Redesigning a Minibinder Against a Bacterial Acylphosphatase

The target was acylphosphatase from Secundilactobacillus paracollinoides, a small enzyme that hydrolyzes acyl phosphates.

Target sequence: MASQLISVVGRVQGVGFRWSTKRMADELNVTGWVKNERDGTVSVLAQADSETLATFVAGLKRSPSPYAVVDAVHVKPITAPVWHEFNITN

Starting minibinder, 64 residues: MLRMLRRIYRRLKRTYERLARRHKRAAARDPNSRETRVLGTILAGLMIALDTVESLIIDEEENQ

Backbone model:
Amino acid sequence: MASQLISVVGRVQGVGFRWSTKRMADELNVTGWVKNERDGTVSVLAQADSETLATFVAGLKRSPSPYAVVDAVHVKPITAPVWHEFNITN
Amino acid sequence: MLRMLRRIYRRLKRTYERLARRHKRAAARDPNSRETRVLGTILAGLMIALDTVESLIIDEEENQ
Repeated sequence: MASQLISVVGRVQGVGFRWSTKRMADELNVTGWVKNERDGTVSVLAQADSETLATFVAGLKRSPSPYAVVDAVHVKPITAPVWHEFNITN
Repeated sequence: MLRMLRRIYRRLKRTYERLARRHKRAAARDPNSRETRVLGTILAGLMIALDTVESLIIDEEENQ
């Protein structure tokens, strides 16, 4: 079990990105949260085994939403409390 | 208001799921057909709507 803090840069707000990210997370059994940031980026906390996290990050890079344009994905390992589901937060 | 928002969310999600299954079948036959493209566009719009409604639900929960 690992935790990653992920920052997604691009045209990623207002395009269904958070909702589609939650769907992908639930399908992969990734827990954590996704949030729109005031600077226009989307932040994601993702918790799963390392192989599952790699799959999840690859999905973010390909964009889980058809109208989103993902310019960059930045990943940072972190220590975080355990989450038991994946939530959209505001 | 929260009860109504959750009802709207559930109805939209059911519609999304039905159309997503139809889209998957159409794409398996021909990923470039008009049906596949139209369903893809509808699904993308539903993703935006579902995102919006879920944000409203979260805002309402935080105000209680």

The site on the target comprised a loop from G14 to G16, the following helix bearing F17, R18, W19, S20, K22 and R23, a loop from P64 to Y67, and the chain's tail, I88 to N90. All structures and binding outcomes here were computed, and none came from measurement.

The binder's first helix set Y9 and Y16 against the target's helix, while its second helix crossed the site with A44, M47, I48, L50, D51, E54, S55, I58 and D59. Each round applied one or two swaps to the running best, initially the starting design, and compared the variant with it.

Round 1. The Y16M variant was predicted to bind far less strongly. Y16, on the binder's first helix, had rested against target W19 and R23, and with methionine there the complex could not be modelled reliably. A flexible chain probably could not replace a flat ring against the tryptophan and arginine. The starting design remained the running best.

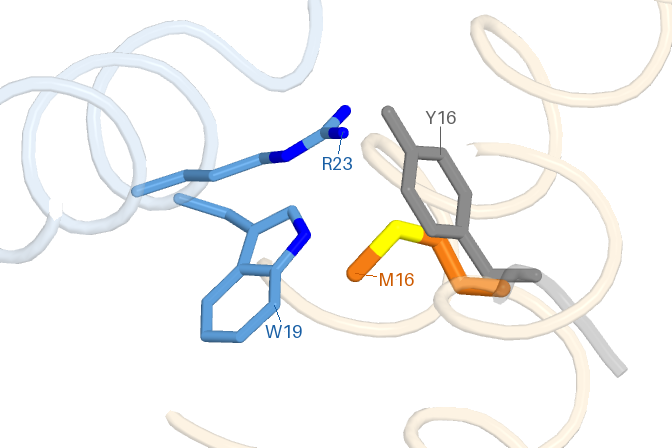
Binder swap Y16M beside target W19 and R23, with the old side chain gray, the new one orange and the target's residues blue. Each close-up shows one of several predicted models, with close polar atoms joined by dashes; a bond that most other predictions lack is treated as absent in the text.

Round 2. For L50V with D59I, the computed verdict was much worse binding. On the second helix, L50 had touched target W19 and D59 had hydrogen-bonded to target N90; the variant had no dependable placement. Valine has a shorter reach than leucine, and an isoleucine side chain cannot hydrogen-bond, so either swap could have been responsible. Both were dropped.

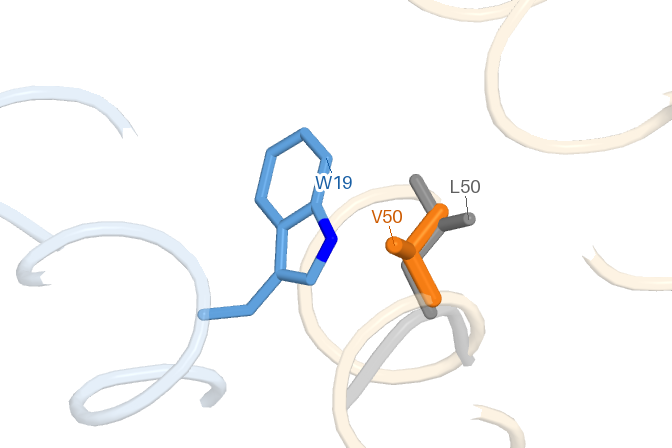
Binder swap L50V near target W19, with the variant laid onto the earlier design's pose.

Round 3. The expected effect of T41V with L50P was far weaker binding. Binder T41 had only grazed target Y67, whereas L50 had lain against target W19. No convincing complex emerged. Proline lacks a backbone amide hydrogen and may have disrupted the second helix, although its effect was not separated from that of T41V. Neither swap was kept.

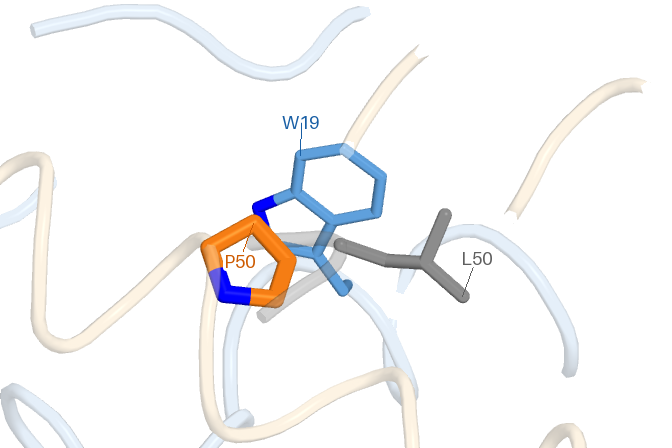
Binder swap L50P beside target W19.

Round 4. Incorporating A44V and L50A sharply reduced predicted affinity. Binder A44 had nestled against target P66 and Y67, and L50 against target W19, but the variant's position was uncertain. Valine may have crowded the loop, alanine may have left a gap beside the tryptophan, or both. The pair was discarded.

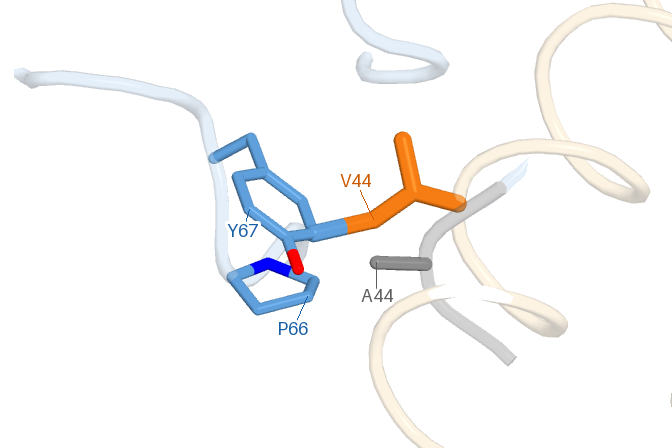
Binder swap A44V beside target P66 and Y67.

Round 5. The D59S variant was predicted to bind about as strongly as the running best. Near the end of the second helix, serine hydrogen-bonded to target N90 as aspartate had, suggesting that this contact did not need a negative charge. With no clear gain, D59 stayed.

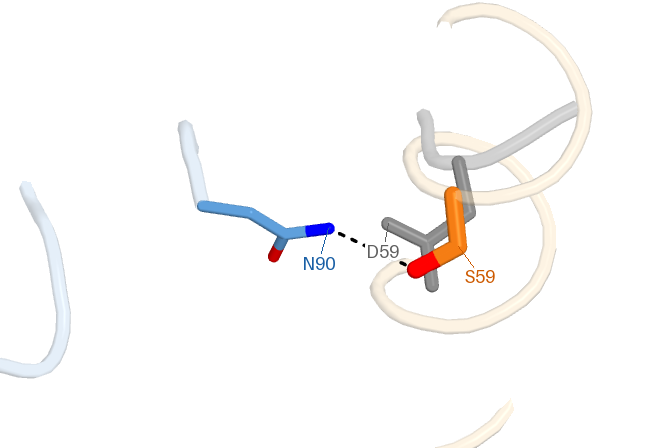
Binder swap D59S beside target N90.

Round 6. For M47D, the modelled verdict was much worse binding. Binder M47 had lain against target W19 and P66, and the aspartate variant found no reliable fit. A short, charged side chain is costly to strip of water and probably suited these nonpolar rings poorly. Methionine was retained.

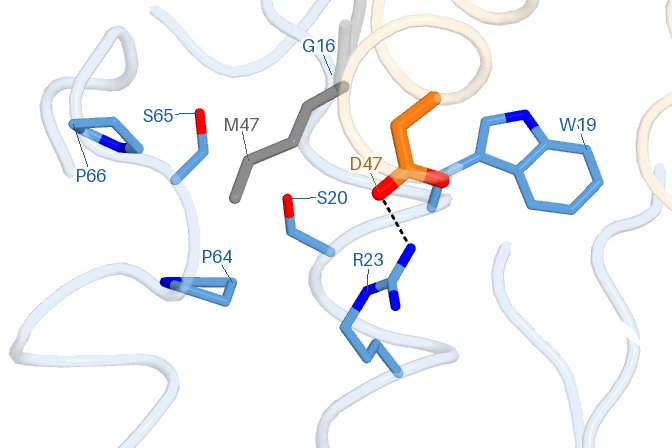
Binder swap M47D with target G16, W19, S20, R23 and P64 to P66.

Round 7. The predicted effect of D51F was far weaker binding. Binder D51 had fitted against target G16, R18 and W19, hydrogen-bonding to the backbone of R18 and W19 and forming a salt bridge with R18. A carboxylate suits the start of a helix, where backbone amide groups lack partners. Phenylalanine offers bulk without those polar interactions, which probably explained why no credible complex appeared. The swap was rejected.

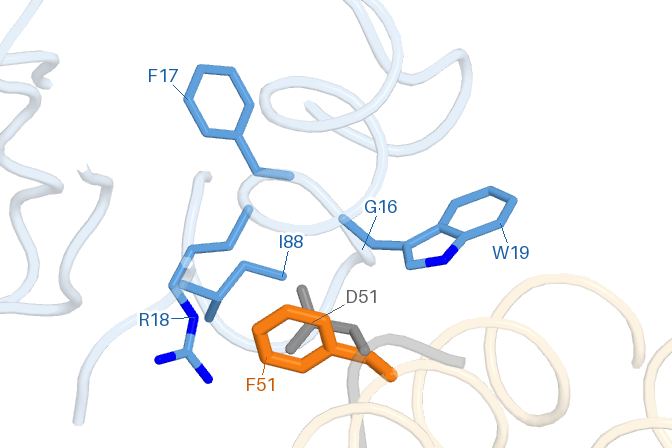
Binder swap D51F with target G16 to W19 and I88.

Round 8. Incorporating Y16V and M47S greatly reduced computed affinity. Both original residues had touched target W19, with Y16 also reaching target R23 and M47 target P66. The variant could not be placed with confidence. The smaller side chains plausibly left the tryptophan poorly covered, though their separate shares were unknown. Neither was carried forward.

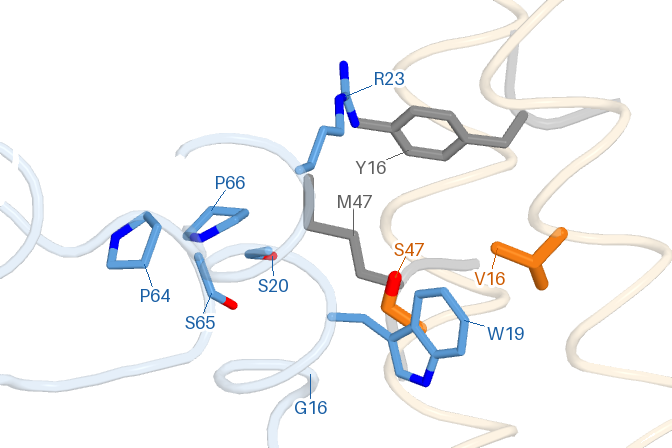
Binder swaps Y16V and M47S with target residues including W19, R23 and P66.

Round 9. The variant with E54K and S55L was expected to bind far less strongly. Binder E54 had leaned on target I88, and S55 had hydrogen-bonded to target R18 and N90. No trustworthy arrangement replaced these contacts. Leucine removed a hydroxyl, while lysine brought positive charge toward target R18 and K22, and either might have hurt. The running best was unchanged.

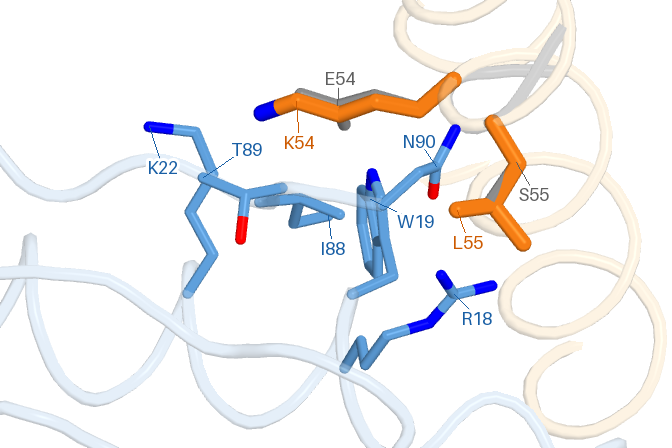
Binder swaps E54K and S55L near target R18, K22, I88 and N90, with the variant laid onto the earlier design's pose.

Round 10. For L50M, the computed verdict was much worse binding. Leucine had sat against target W19, and methionine, although also hydrophobic, gave no well-defined complex. This swap isolated binder position 50, suggesting that leucine's particular shape mattered, in keeping with the earlier pairs containing valine, proline or alanine. L50 stayed.

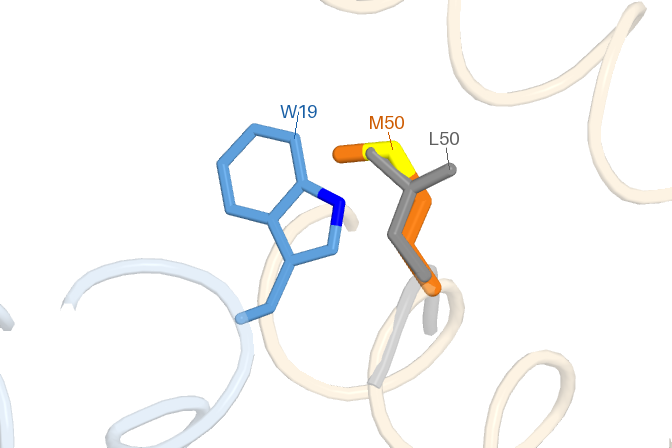
Binder swap L50M beside target W19.

Round 11. The predicted effect of I58V was stronger binding. Late in the second helix, isoleucine had touched target I88 and N90, whereas the smaller valine touched only N90. Binder S55 also lost its hydrogen bond to target R18. These losses did not explain the improvement. The I58V variant became the running best.

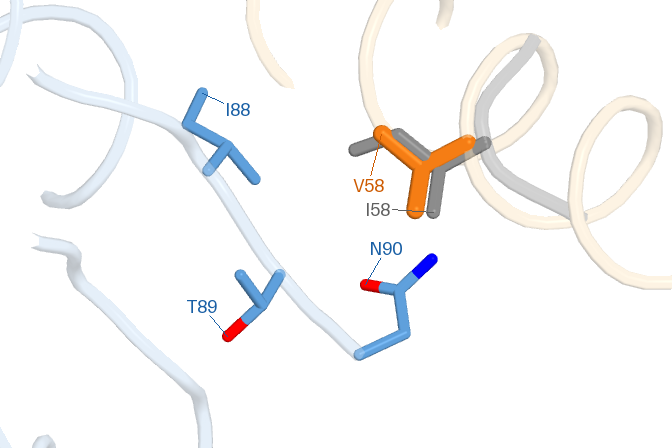
Binder swap I58V beside target I88, T89 and N90.

Round 12. Incorporating A20W raised predicted affinity. Alanine at this first-helix position had made no consistent contact with the target, while tryptophan just brushed target R23. An indole ring can lie favorably along an arginine, but so light a contact offered only a tentative explanation. A20W joined I58V in the running best.

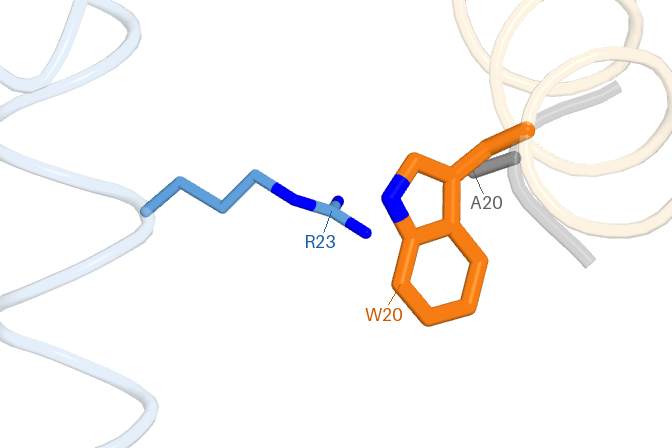
Binder swap A20W beside target R23.

Round 13. The A44Y variant was predicted to bind far less strongly. Binder A44 had fitted close to target P66 and Y67, and tyrosine left the complex unresolved. There was probably too little room for a large side chain, a reading also compatible with the pair containing A44V. Alanine was kept.

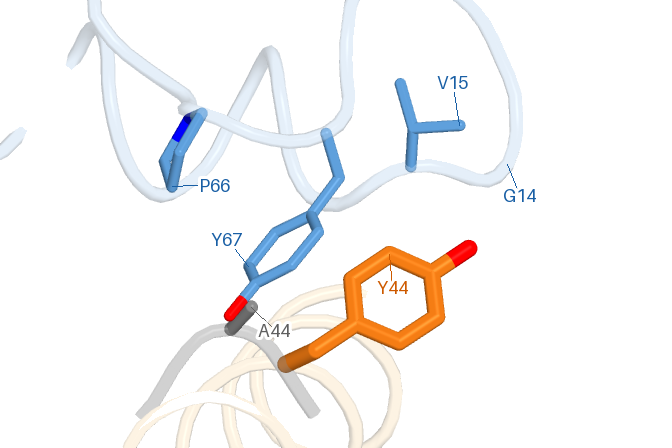
Binder swap A44Y with target G14, V15, P66 and Y67.

Round 14. For M47I, the modelled verdict was worse binding. Isoleucine preserved methionine's contacts with target W19 and P66 and added target G16, while binder V58 gained a contact with target T89. The contacts alone therefore did not account for the decline. Nonpolar character perhaps made the setback milder than with aspartate, while the stiffer, branched chain fitted less comfortably than methionine. M47 remained.

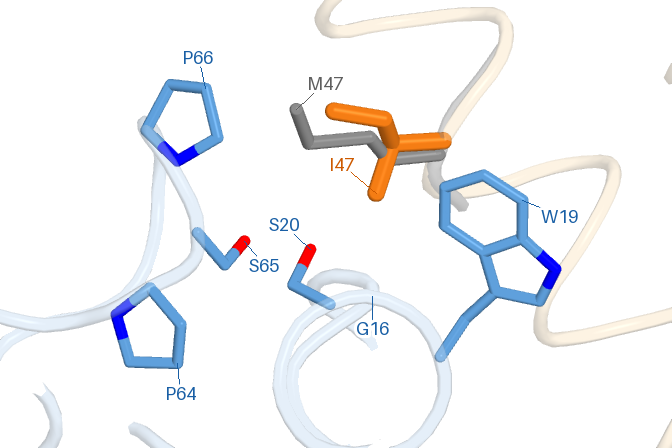
Binder swap M47I with target G16, W19, S20 and P64 to P66.

Round 15. The expected effect of Y16K was far weaker binding. Without the ring that had met target W19 and R23, the binder again had no reliable placement. Lysine may have been repelled by the arginine, but the similar result with neutral methionine pointed to the missing ring as the common cause. The swap was dropped.

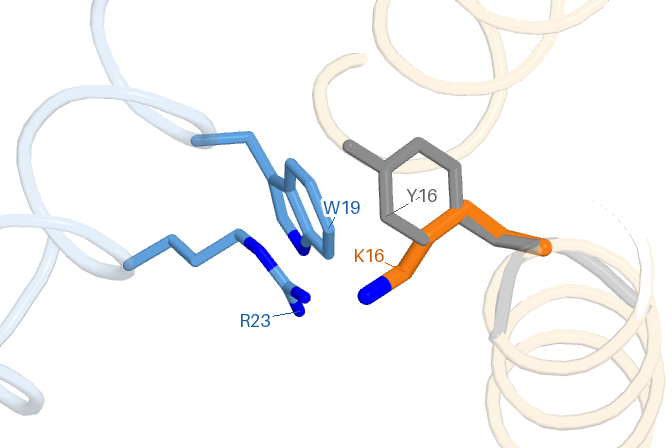
Binder swap Y16K near target W19 and R23, with the variant laid onto the earlier design's pose.

Round 16. Incorporating K13R and S55D sharply reduced computed affinity. K13, on the first helix, had only skimmed target W19, while binder S55 had hydrogen-bonded to target N90 through both side chain and backbone. No convincing complex was found. Both variants that enlarged S55 had now fared badly, hinting at a need for a small polar residue, but neither isolated that swap. The pair was set aside.

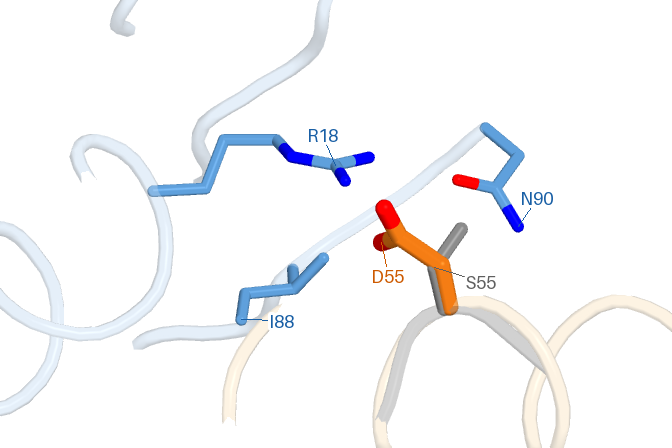
Binder swap S55D near target R18, I88 and N90, with the variant laid onto the earlier design's pose.

Round 17. The variant with Y16F and E54M was predicted to bind more strongly. F16 kept tyrosine's contacts with target W19 and R23, suggesting that the hydroxyl was dispensable. In the running best, E54 had touched target K22 and I88; M54 touched only I88, a natural partner for a nonpolar chain. Binder W20 also settled more fully against target R23. Neither swap could be credited alone, and both entered the running best.

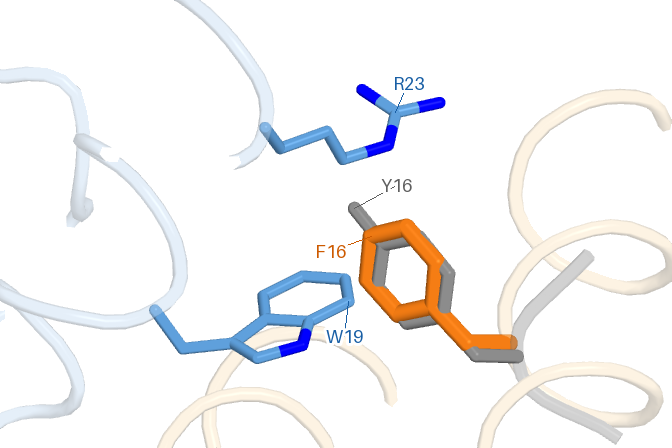
Binder swap Y16F beside target W19 and R23.

Round 18. For D51N, the computed verdict was much worse binding. Binder D51 had still held the backbone of target R18 and W19 and its salt bridge to R18, but the asparagine variant yielded no dependable complex. Because asparagine is nearly the same size but neutral, the charged carboxylate was probably what both this variant and D51F lacked. D51 was retained.

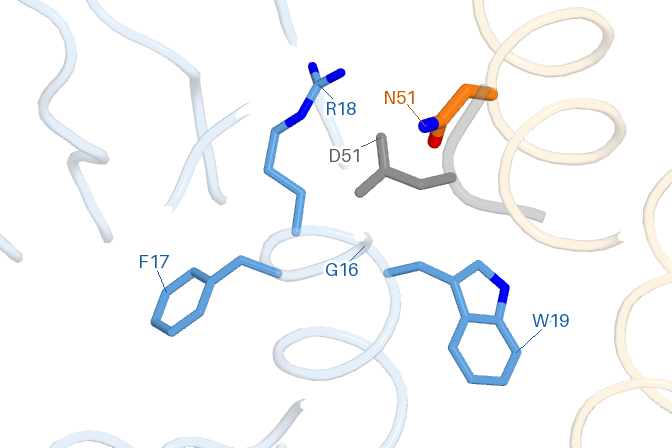
Binder swap D51N with target G16, F17, R18 and W19.

The best design overall carried Y16F, A20W, E54M and I58V. It was predicted to bind far better than the starting design, and its interface was modelled with confidence.

Final sequence: MLRMLRRIYRRLKRTFERLWRRHKRAAARDPNSRETRVLGTILAGLMIALDTVMSLIVDEEENQ

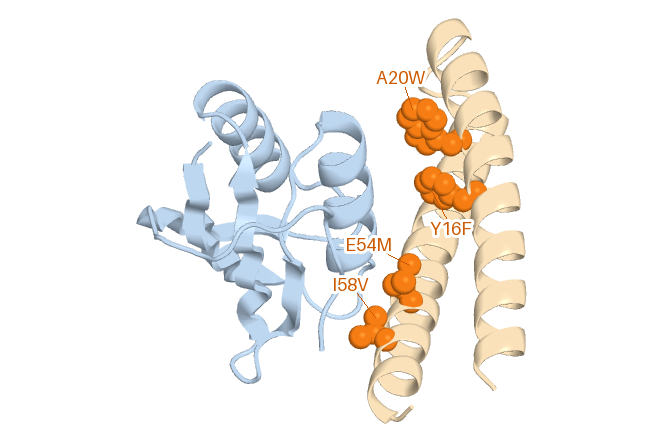
The whole final complex, with the target pale blue, the binder pale orange and the side chains that differ from the start as orange spheres.

Against this target, the predictions favored an aspartate at binder position 51, meeting target R18 and the backbone at the start of its helix. They also favored a nonpolar cradle for target W19, built from an aromatic ring at binder position 16, methionine at 47 and leucine at 50. Binder Y9 hydrogen-bonded to the same tryptophan, and I48 lay against target V15 and Y67, but neither was varied.

Around that core, the favored design placed tryptophan at 20 against target R23, which also formed a salt bridge with binder E17, and kept a small alanine at 44 beside target Y67. Along the target's tail it used methionine at 54, tested only alongside Y16F, the smaller valine at 58, and hydrogen-bonding partners for target N90 at 55 and 59, with serine serving about as well as aspartate at 59. The predictions argued against removing the charge at 51 or the ring at 16, putting a charged or branched residue at 47, replacing leucine at 50, and adding bulk at 44 or, less certainly, at 55.